Interviewer: A lone tyrosine sits among glutamates at this largely helical site. The target is a DUF2750 domain-containing protein from Saccharospirillaceae, and the binder is a nanobody, numbered sequentially.

Target: MTNPMTADEQQAIVQLSAEERFEYFLEQAVATGCVWTLRGDDGGVLMSAEGKECMPVWPSEAFAATWAVDDWADCAPFMIDLDAWMQRWLPGMQTDGLSVVVFPDDAEEGLVLRPKELKKAMQETQQG

Starting nanobody: EVQLVESGGGLVQAGGSLRLSCVASGIDFGGFLSAWYRQPPGNERDWVATIYGTNTYYADSVKGRFTVSRDNAKNTLYLQMNSLEPEDTATYYCWDGFYNIWGQGTLVTVSS

This is the structural model for those sequences.
């Protein structure tokens, strides 16, 4: 079984620390060529993390979809091609003063990075 | 081709021990995310244990009894199962979290 992941398969991954989920996110984003977020009619979802306005990202549609509940029930997983992410989204977010929260867990905890920091980490992962 | 093959299952009496192995071919386990799952007869598949790098995580039902480990030189994932209970009866599956690939499973039957 390849993709998509079921809730069952997700159990192994959600046990990881924020740092481990960050590493997993980098590996998956580079391997799959995309990142996932949530979007509603008014655009991408933002959350508050570490006192910053952050765009959440996930390594797969299935993980993003688990967040389309409650206040975000009208949102859907949104795929961003890795090239678009690196060349348009991250620079735009940097200009807008937004940060990224990577793979937040049920407690809404995840590593928070500035777009330049995340771009650098993703570039290093692409190079090996 | 990429393949995961489990072995080491069988019939064991309650209180006994078994060690399961999962050999990967076509990929290198390395420091990537791997896990063991199990599917009891007639039931859903349950998460058992995860290993990522040197860190390990366990379902509450197996903590203190099961140990997951990996031998990168042999490209093999292990599950040491001690103090087995009849409730541990299941088909055990090896899972690779990087490629999202499953093995074929190995049956463990724990008799009372």
């Amino acid at each position: 079984m390849t993709n998509p992941m079921t809730a069952d398969e997700q159990q192994a991954i959600v046990q990881l620390s924020a740092e481990e989920r960050f590493e997993y996110f980098l590996e998956q984003a580079v391997a799959t060529g995309c990142v996932w977020t949530l979007r509603g009619d008014d655009g991408g979802v933002l959350m508050s993390a570490e006192g910053k306005e952050c765009m959440p990202v996930w390594p797969s549609e299935a993980f993003a979809a688990t967040w389309a509940v409650d206040d975000w029930a009208d949102c859907a997983p949104f795929m961003i091609d890795l090239d678009a992410w690196m060349q348009r989204w991250l620079p735009g977010m940097q200009t807008d003063g937004l940060s990224v929260v990577v793979f937040p867990d049920d407690a809404e905890e995840g590593l928070v990075l500035r777009p330049k920091e995340l771009k650098k980490a993703m570039q290093e992962t692409q190079q090996g | 081709e990429v393949q995961l093959v489990e072995s080491g299952g069988g019939l064991v009496q309650a209180g006994g021990s078994l060690r399961l192995s999962c050999v990967a071919s076509g990929i290198d386990f390395g420091g990537f995310l791997s896990a063991w799952y199990r599917q009891p007869p007639g039931n859903e598949r349950d998460w058992v244990a995860t290993i990522y790098g040197t860190n390990t995580y366990y379902a509450d039902s197996v903590k203190g009894r099961f140990t997951v480990s990996r031998d990168n030189a042999k490209n093999t994932l292990y599950l040491q199962m001690n103090s087995l209970e009849p409730e541990d009866t299941a088909t055990y599956y090896c899972w690779d979290g990087f490629y999202n690939i499953w093995g074929q499973g190995t049956l463990v039957t724990v008799s009372s």

How should I read the outcomes?

Designer: Every structure is modeled and every binding effect predicted, not measured. All mutations are in the binder, and each mutant is built on and compared with the best design so far.

Interviewer: What happens with L33F, Y57F and N100H?

Designer: They are predicted to be severely damaging, leaving no reliable binding arrangement. Originally, Leu33 in CDR1 rests against target Ile13, Leu16 and Tyr24, while Asn100 in CDR3 touches target Met5. Phenylalanine at CDR2 position 57 cannot make tyrosine's hydrogen bond to target Glu20, but the three effects cannot be separated.

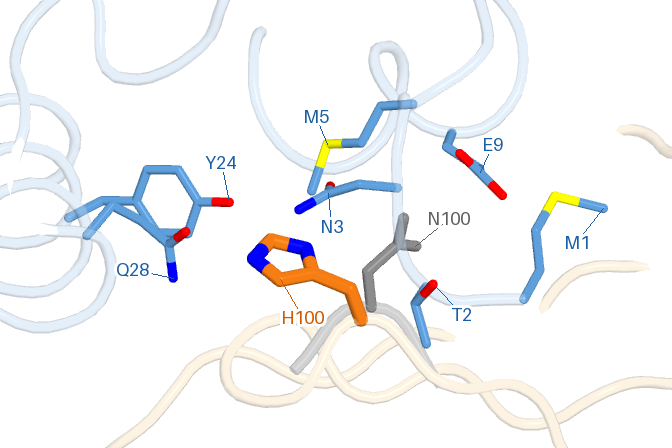
N100H overlaid on the earlier pose near Met5, Glu9 and Tyr24, with the old side chain gray, the new orange and target residues blue. Here and below, any dashes link polar atoms that lie close in one sampled model; the discussion ignores those that don't recur across predictions.

Interviewer: And L33F with I101F?

Designer: Again the prediction is severely damaging, with no dependable pose. Ile101 in CDR3 only grazes target Met1, so I suspect the shared L33F: a rigid ring may not fit where leucine does.

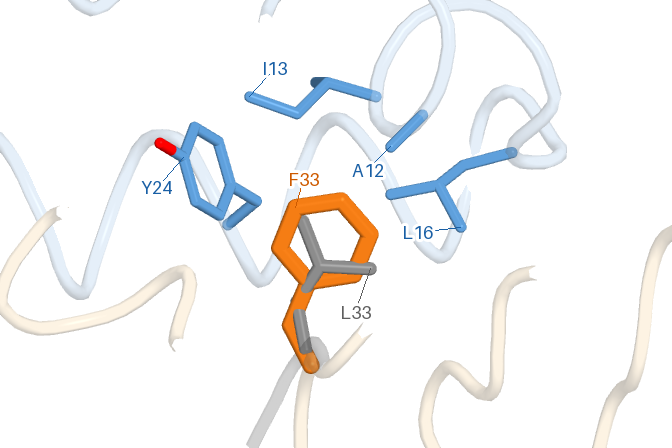
L33F overlaid on the earlier pose beside target Ile13, Leu16 and Tyr24.

Interviewer: What about Y52R and F98L?

Designer: This pair is predicted to be very damaging, and the model cannot place it confidently. Tyr52 in CDR2 lies against target Leu16, Glu20 and Glu23 and hydrogen-bonds to Glu27. Phe98 in CDR3 meets target Glu27 and Ala31. Arginine complements the acids, but charge may not replace a ring's packing.

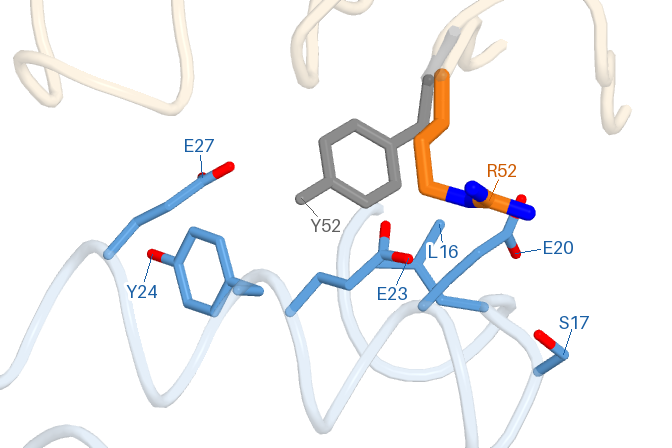
Y52R overlaid on the earlier pose near target Glu20, Glu23 and Glu27.

Interviewer: How do G53K, Y57L and G97D fare?

Designer: They are predicted to be strongly advantageous, giving a new best design so far. In CDR2, where glycine made no lasting contact, Lys53 forms salt bridges with target Glu23 and Glu27. Leu57 gives up the Glu20 hydrogen bond and nestles against the target's nonpolar Ala12, Ile13 and Leu16. In CDR3, Gly97's backbone bond to target Tyr24 gives way to Asp97 hydrogen bonds with Tyr24 and Gln28.

The pose also shifts: binder Leu33 trades target Leu16 for Met5, and framework Tyr37 trades target Asp8 for Thr6. No single mutation can take the credit.

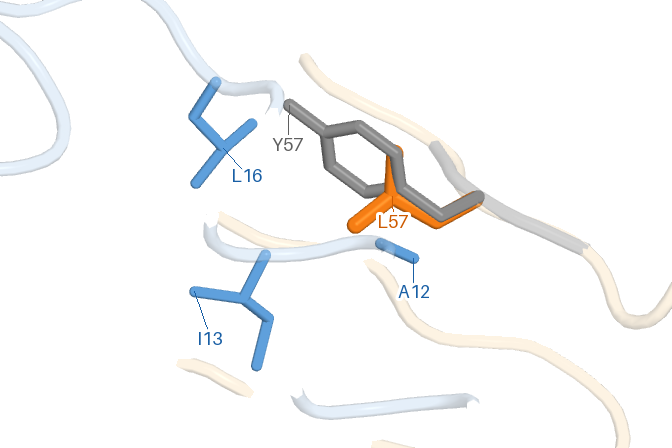
Y57L, with the old binder overlaid on the new pose, beside target Ala12, Ile13 and Leu16.

Interviewer: From there, Y52F and D97I?

Designer: The pair is predicted to be heavily damaging, with no trustworthy pose. In the shifted arrangement, binder Tyr52 hydrogen-bonds to target Glu27 and the Tyr24 backbone. Phenylalanine lacks its hydroxyl, and isoleucine cannot reproduce Asp97's polar bonds. Either loss could matter.

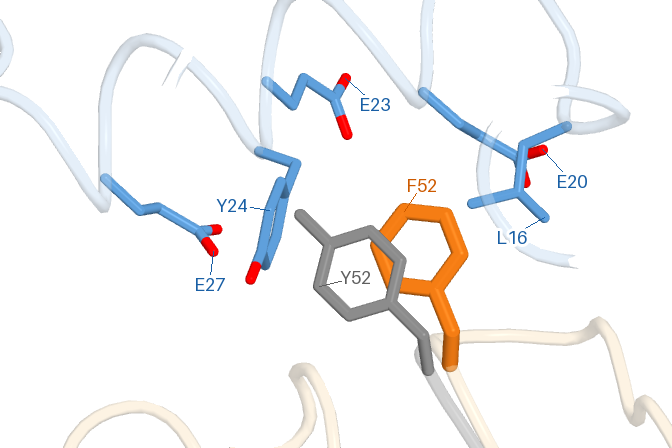
Y52F overlaid on the earlier pose near target Tyr24 and Glu27.

Interviewer: What does L33F do alongside T50N?

Designer: The result is predicted to be severely damaging, and placement is uncertain. Thr50 in CDR2 hydrogen-bonds to target Glu9, which asparagine could also do. This third setback involving L33F strengthens my suspicion of crowding near target Ile13 and Tyr24.

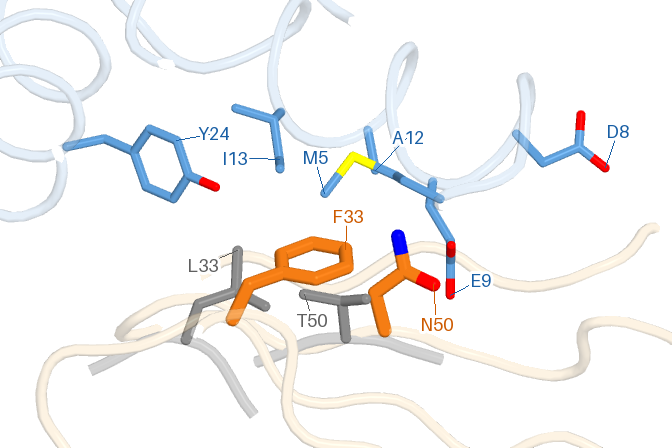
L33F and T50N with target Met5, Glu9, Ile13 and Tyr24.

Interviewer: And T50S with D97R?

Designer: These too are predicted to be very damaging, yielding no convincing complex. Serine keeps threonine's hydroxyl but loses its methyl. Arginine replaces a short hydrogen-bond acceptor with a long donor, plausibly a poor match for target Tyr24 and Gln28.

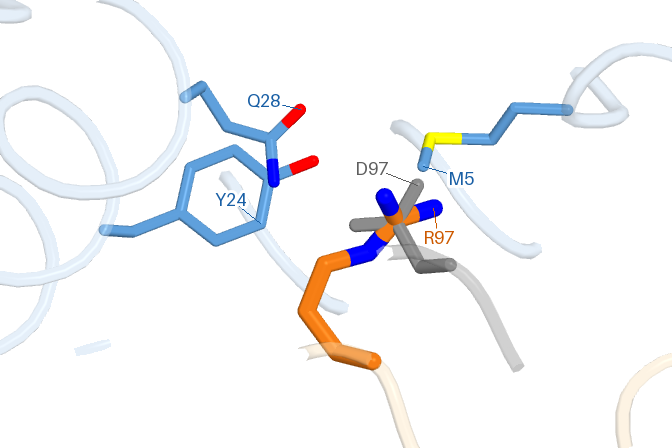
D97R near target Met5, Tyr24 and Gln28.

Interviewer: What comes of G30D, S34L and F98L?

Designer: They are predicted to be tolerated, changing little, and are not carried forward. CDR1 positions 30 and 34 make no sustained target contact before or after. Leu98 keeps target Ala31 but loses Glu27, while binder Phe32 loses Glu27 and Leu33 loses Met5. This tolerance points toward Y52R as the earlier problem, although the pose differed then.

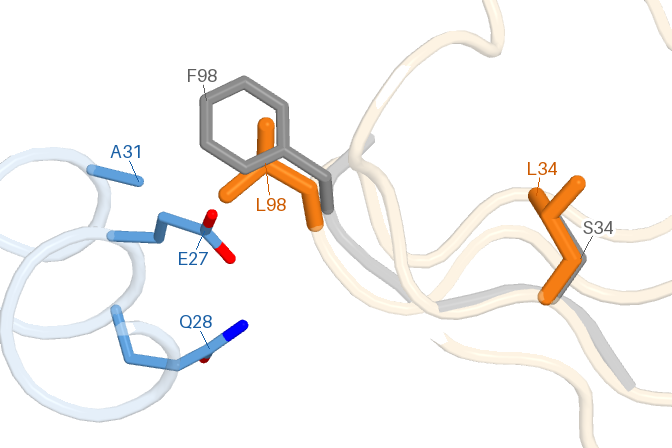
F98L and S34L with target Glu27, Gln28 and Ala31.

Interviewer: Suppose S34L comes with N55S?

Designer: That mutant is predicted to be advantageous and becomes the best design so far. Ser55 in CDR2 preserves asparagine's hydrogen bond to target Glu20 but drops its contact with Leu16. Leu34 stays off the target, and binder Leu33 loses target Met5. The contacts do not explain the gain.

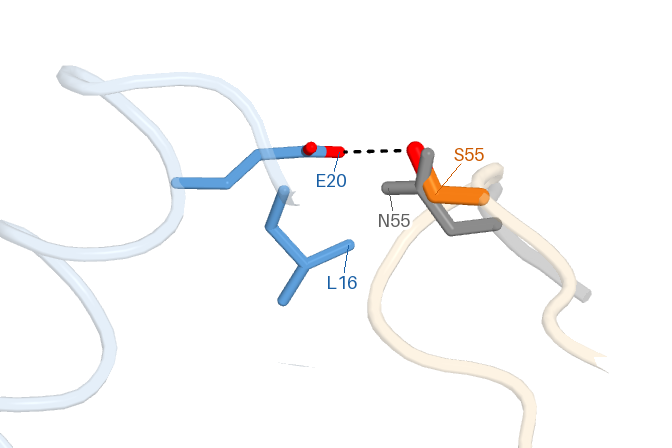
N55S beside target Leu16 and Glu20.

Interviewer: How about F98L with Y99R?

Designer: The prediction is advantageous, and both join the best design so far. Where Phe98 touches only target Ala31, Leu98 also reaches Gln28. Neither residue at CDR3 position 99 makes steady contact, though arginine might help through long-range attraction to this acidic surface.

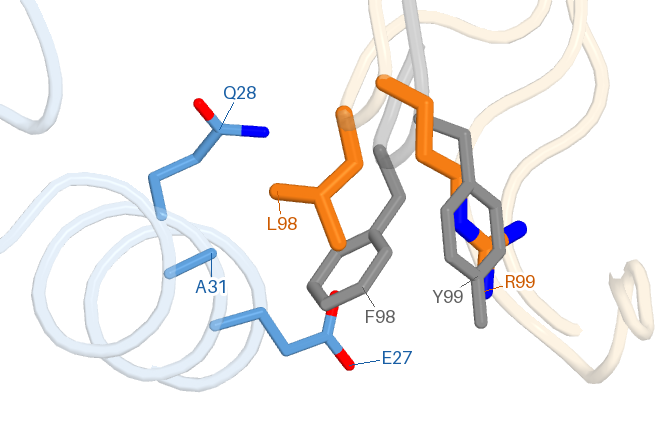
F98L and Y99R with target Glu27, Gln28 and Ala31.

Interviewer: What is the effect of F32H and T50N?

Designer: Together they are predicted to be highly damaging. Phe32 in CDR1 leans on target Glu27, which histidine merely brushes. Asn50 still hydrogen-bonds to target Glu9, so keeping that bond is not enough. Binder Leu57 loses target Ile13 and Leu98 loses Gln28, and new contacts with target Met1 and Leu16 apparently do not compensate.

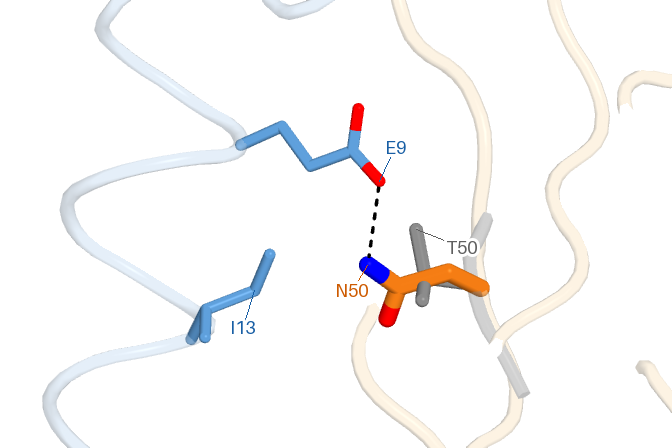
T50N beside target Glu9 and Ile13.

Interviewer: And F32I, Y52L and W95Y?

Designer: This trio is predicted to be severely damaging. Ile32 no longer reaches target Glu27. Leu52 retains only packing against target Tyr24, without tyrosine's hydrogen bonds. Trp95 in CDR3 covers target Pro4 and Met5, whereas Tyr95 has no steady partner. Binder Leu33 and Tyr37 also lose contacts, suggesting a general loosening.

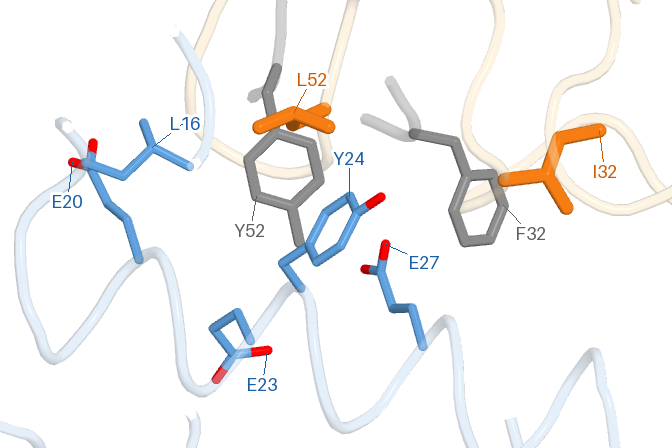
Y52L and F32I near target Glu20, Tyr24 and Glu27.

Interviewer: What about A35G with T50R?

Designer: A very damaging effect is predicted, with no credible pose. Binder Ala35 only skims target Glu9, and glycine may make its strand more flexible. Arginine could pair with Glu9 but may be too long for Thr50's place. Since serine and asparagine also accompany setbacks, threonine's particular shape may matter.

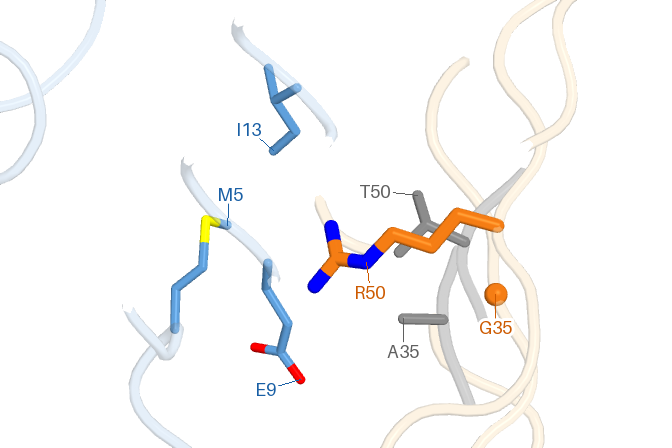
T50R and A35G with target Met5, Glu9 and Ile13.

Interviewer: How does F32W with L33S turn out?

Designer: It is predicted to be damaging, though less drastically. Trp32 hardly touches target Glu27 despite its size. Ser33 gives up leucine's packing against target Ile13 and Tyr24, only grazing Glu9 and Tyr24, and binder Asp97 loses its bond to target Gln28. Serine seems too small and polar where phenylalanine seems too bulky.

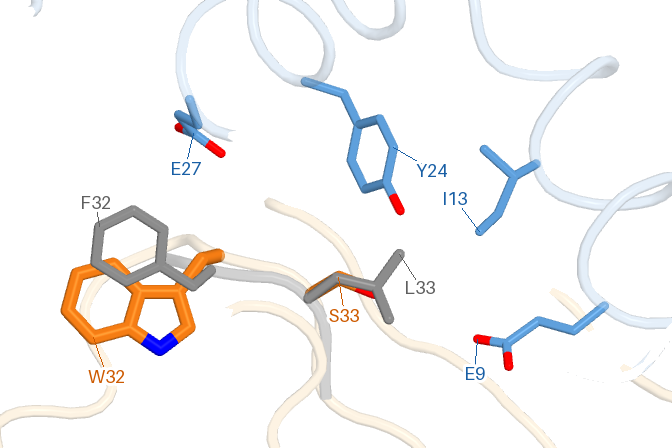
L33S and F32W with target Glu9, Ile13, Tyr24 and Glu27.

Interviewer: And Y52N with L57K?

Designer: They are predicted to be severely damaging, and no binding mode emerges clearly. Asparagine can hydrogen-bond but lacks Tyr52's reach and flat face. Lysine would bring a charge to the nonpolar target patch of Ala12, Ile13 and Leu16 that Leu57 covers.

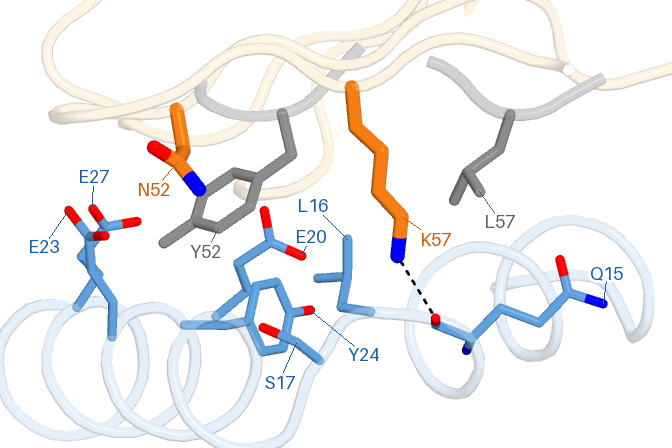
Y52N and L57K near target Leu16, Glu20, Tyr24 and Glu27.

Interviewer: What happens with F32L and W95F?

Designer: The pair is predicted to be plainly damaging. Leu32 loses target Glu27, and Phe95 gives up target Pro4 and Met5 for a glancing touch on Asn3. As with tyrosine, a single ring may be too small to replace tryptophan.

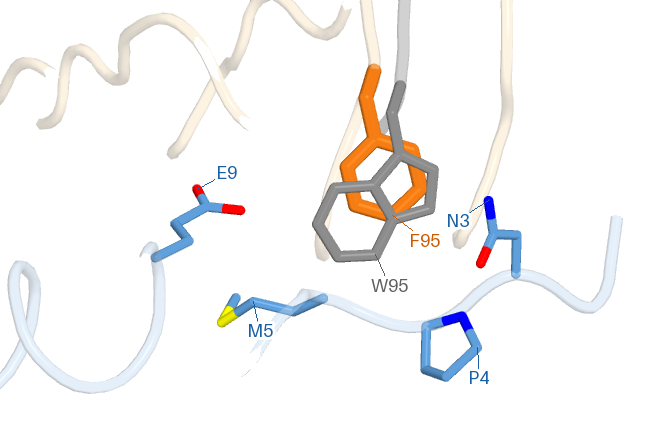
W95F near target Asn3, Pro4 and Met5.

Interviewer: Which design is best overall?

Designer: The one carrying S34L, G53K, N55S, Y57L, G97D, F98L and Y99R. It is predicted to bind far better than the start, with a confidently modeled interface.

Final nanobody: EVQLVESGGGLVQAGGSLRLSCVASGIDFGGFLLAWYRQPPGNERDWVATIYKTSTLYADSVKGRFTVSRDNAKNTLYLQMNSLEPEDTATYYCWDDLRNIWGQGTLVTVSS

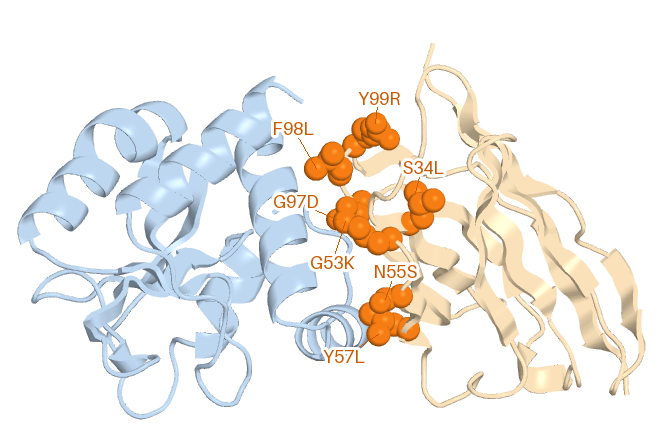
The final complex, target pale blue and binder pale orange, with side chains that differ from the start as orange spheres.

Interviewer: So what does this target want from a binder?

Designer: Around target Tyr24, the predictions favor binder Tyr52 for its ring and hydroxyl, and Asp97 for hydrogen bonds to Tyr24 and Gln28. For the target's acids, they favor positive Lys53 near Glu23 and Glu27, Phe32 against Glu27, and small hydroxyl-bearing residues: Ser55 at Glu20 and Thr50 at Glu9.

Binder leucines at 33 and 57 suit the surface around target Ile13, and Leu98 suits target Gln28 and Ala31. Broad Trp95 covers target Pro4 and Met5, supported by framework Tyr37, Trp47 and Trp102 along the target's N-terminal stretch.

Because the mutations come in groups, individual preferences remain inferences. Still, the predictions argue against replacing Phe32, Thr50, Tyr52 or Asp97, against phenylalanine or serine at 33, and against smaller rings at 95. They also discourage adding positive charge indiscriminately: it appears to suit position 53, but not 50, 52, 57 or 97.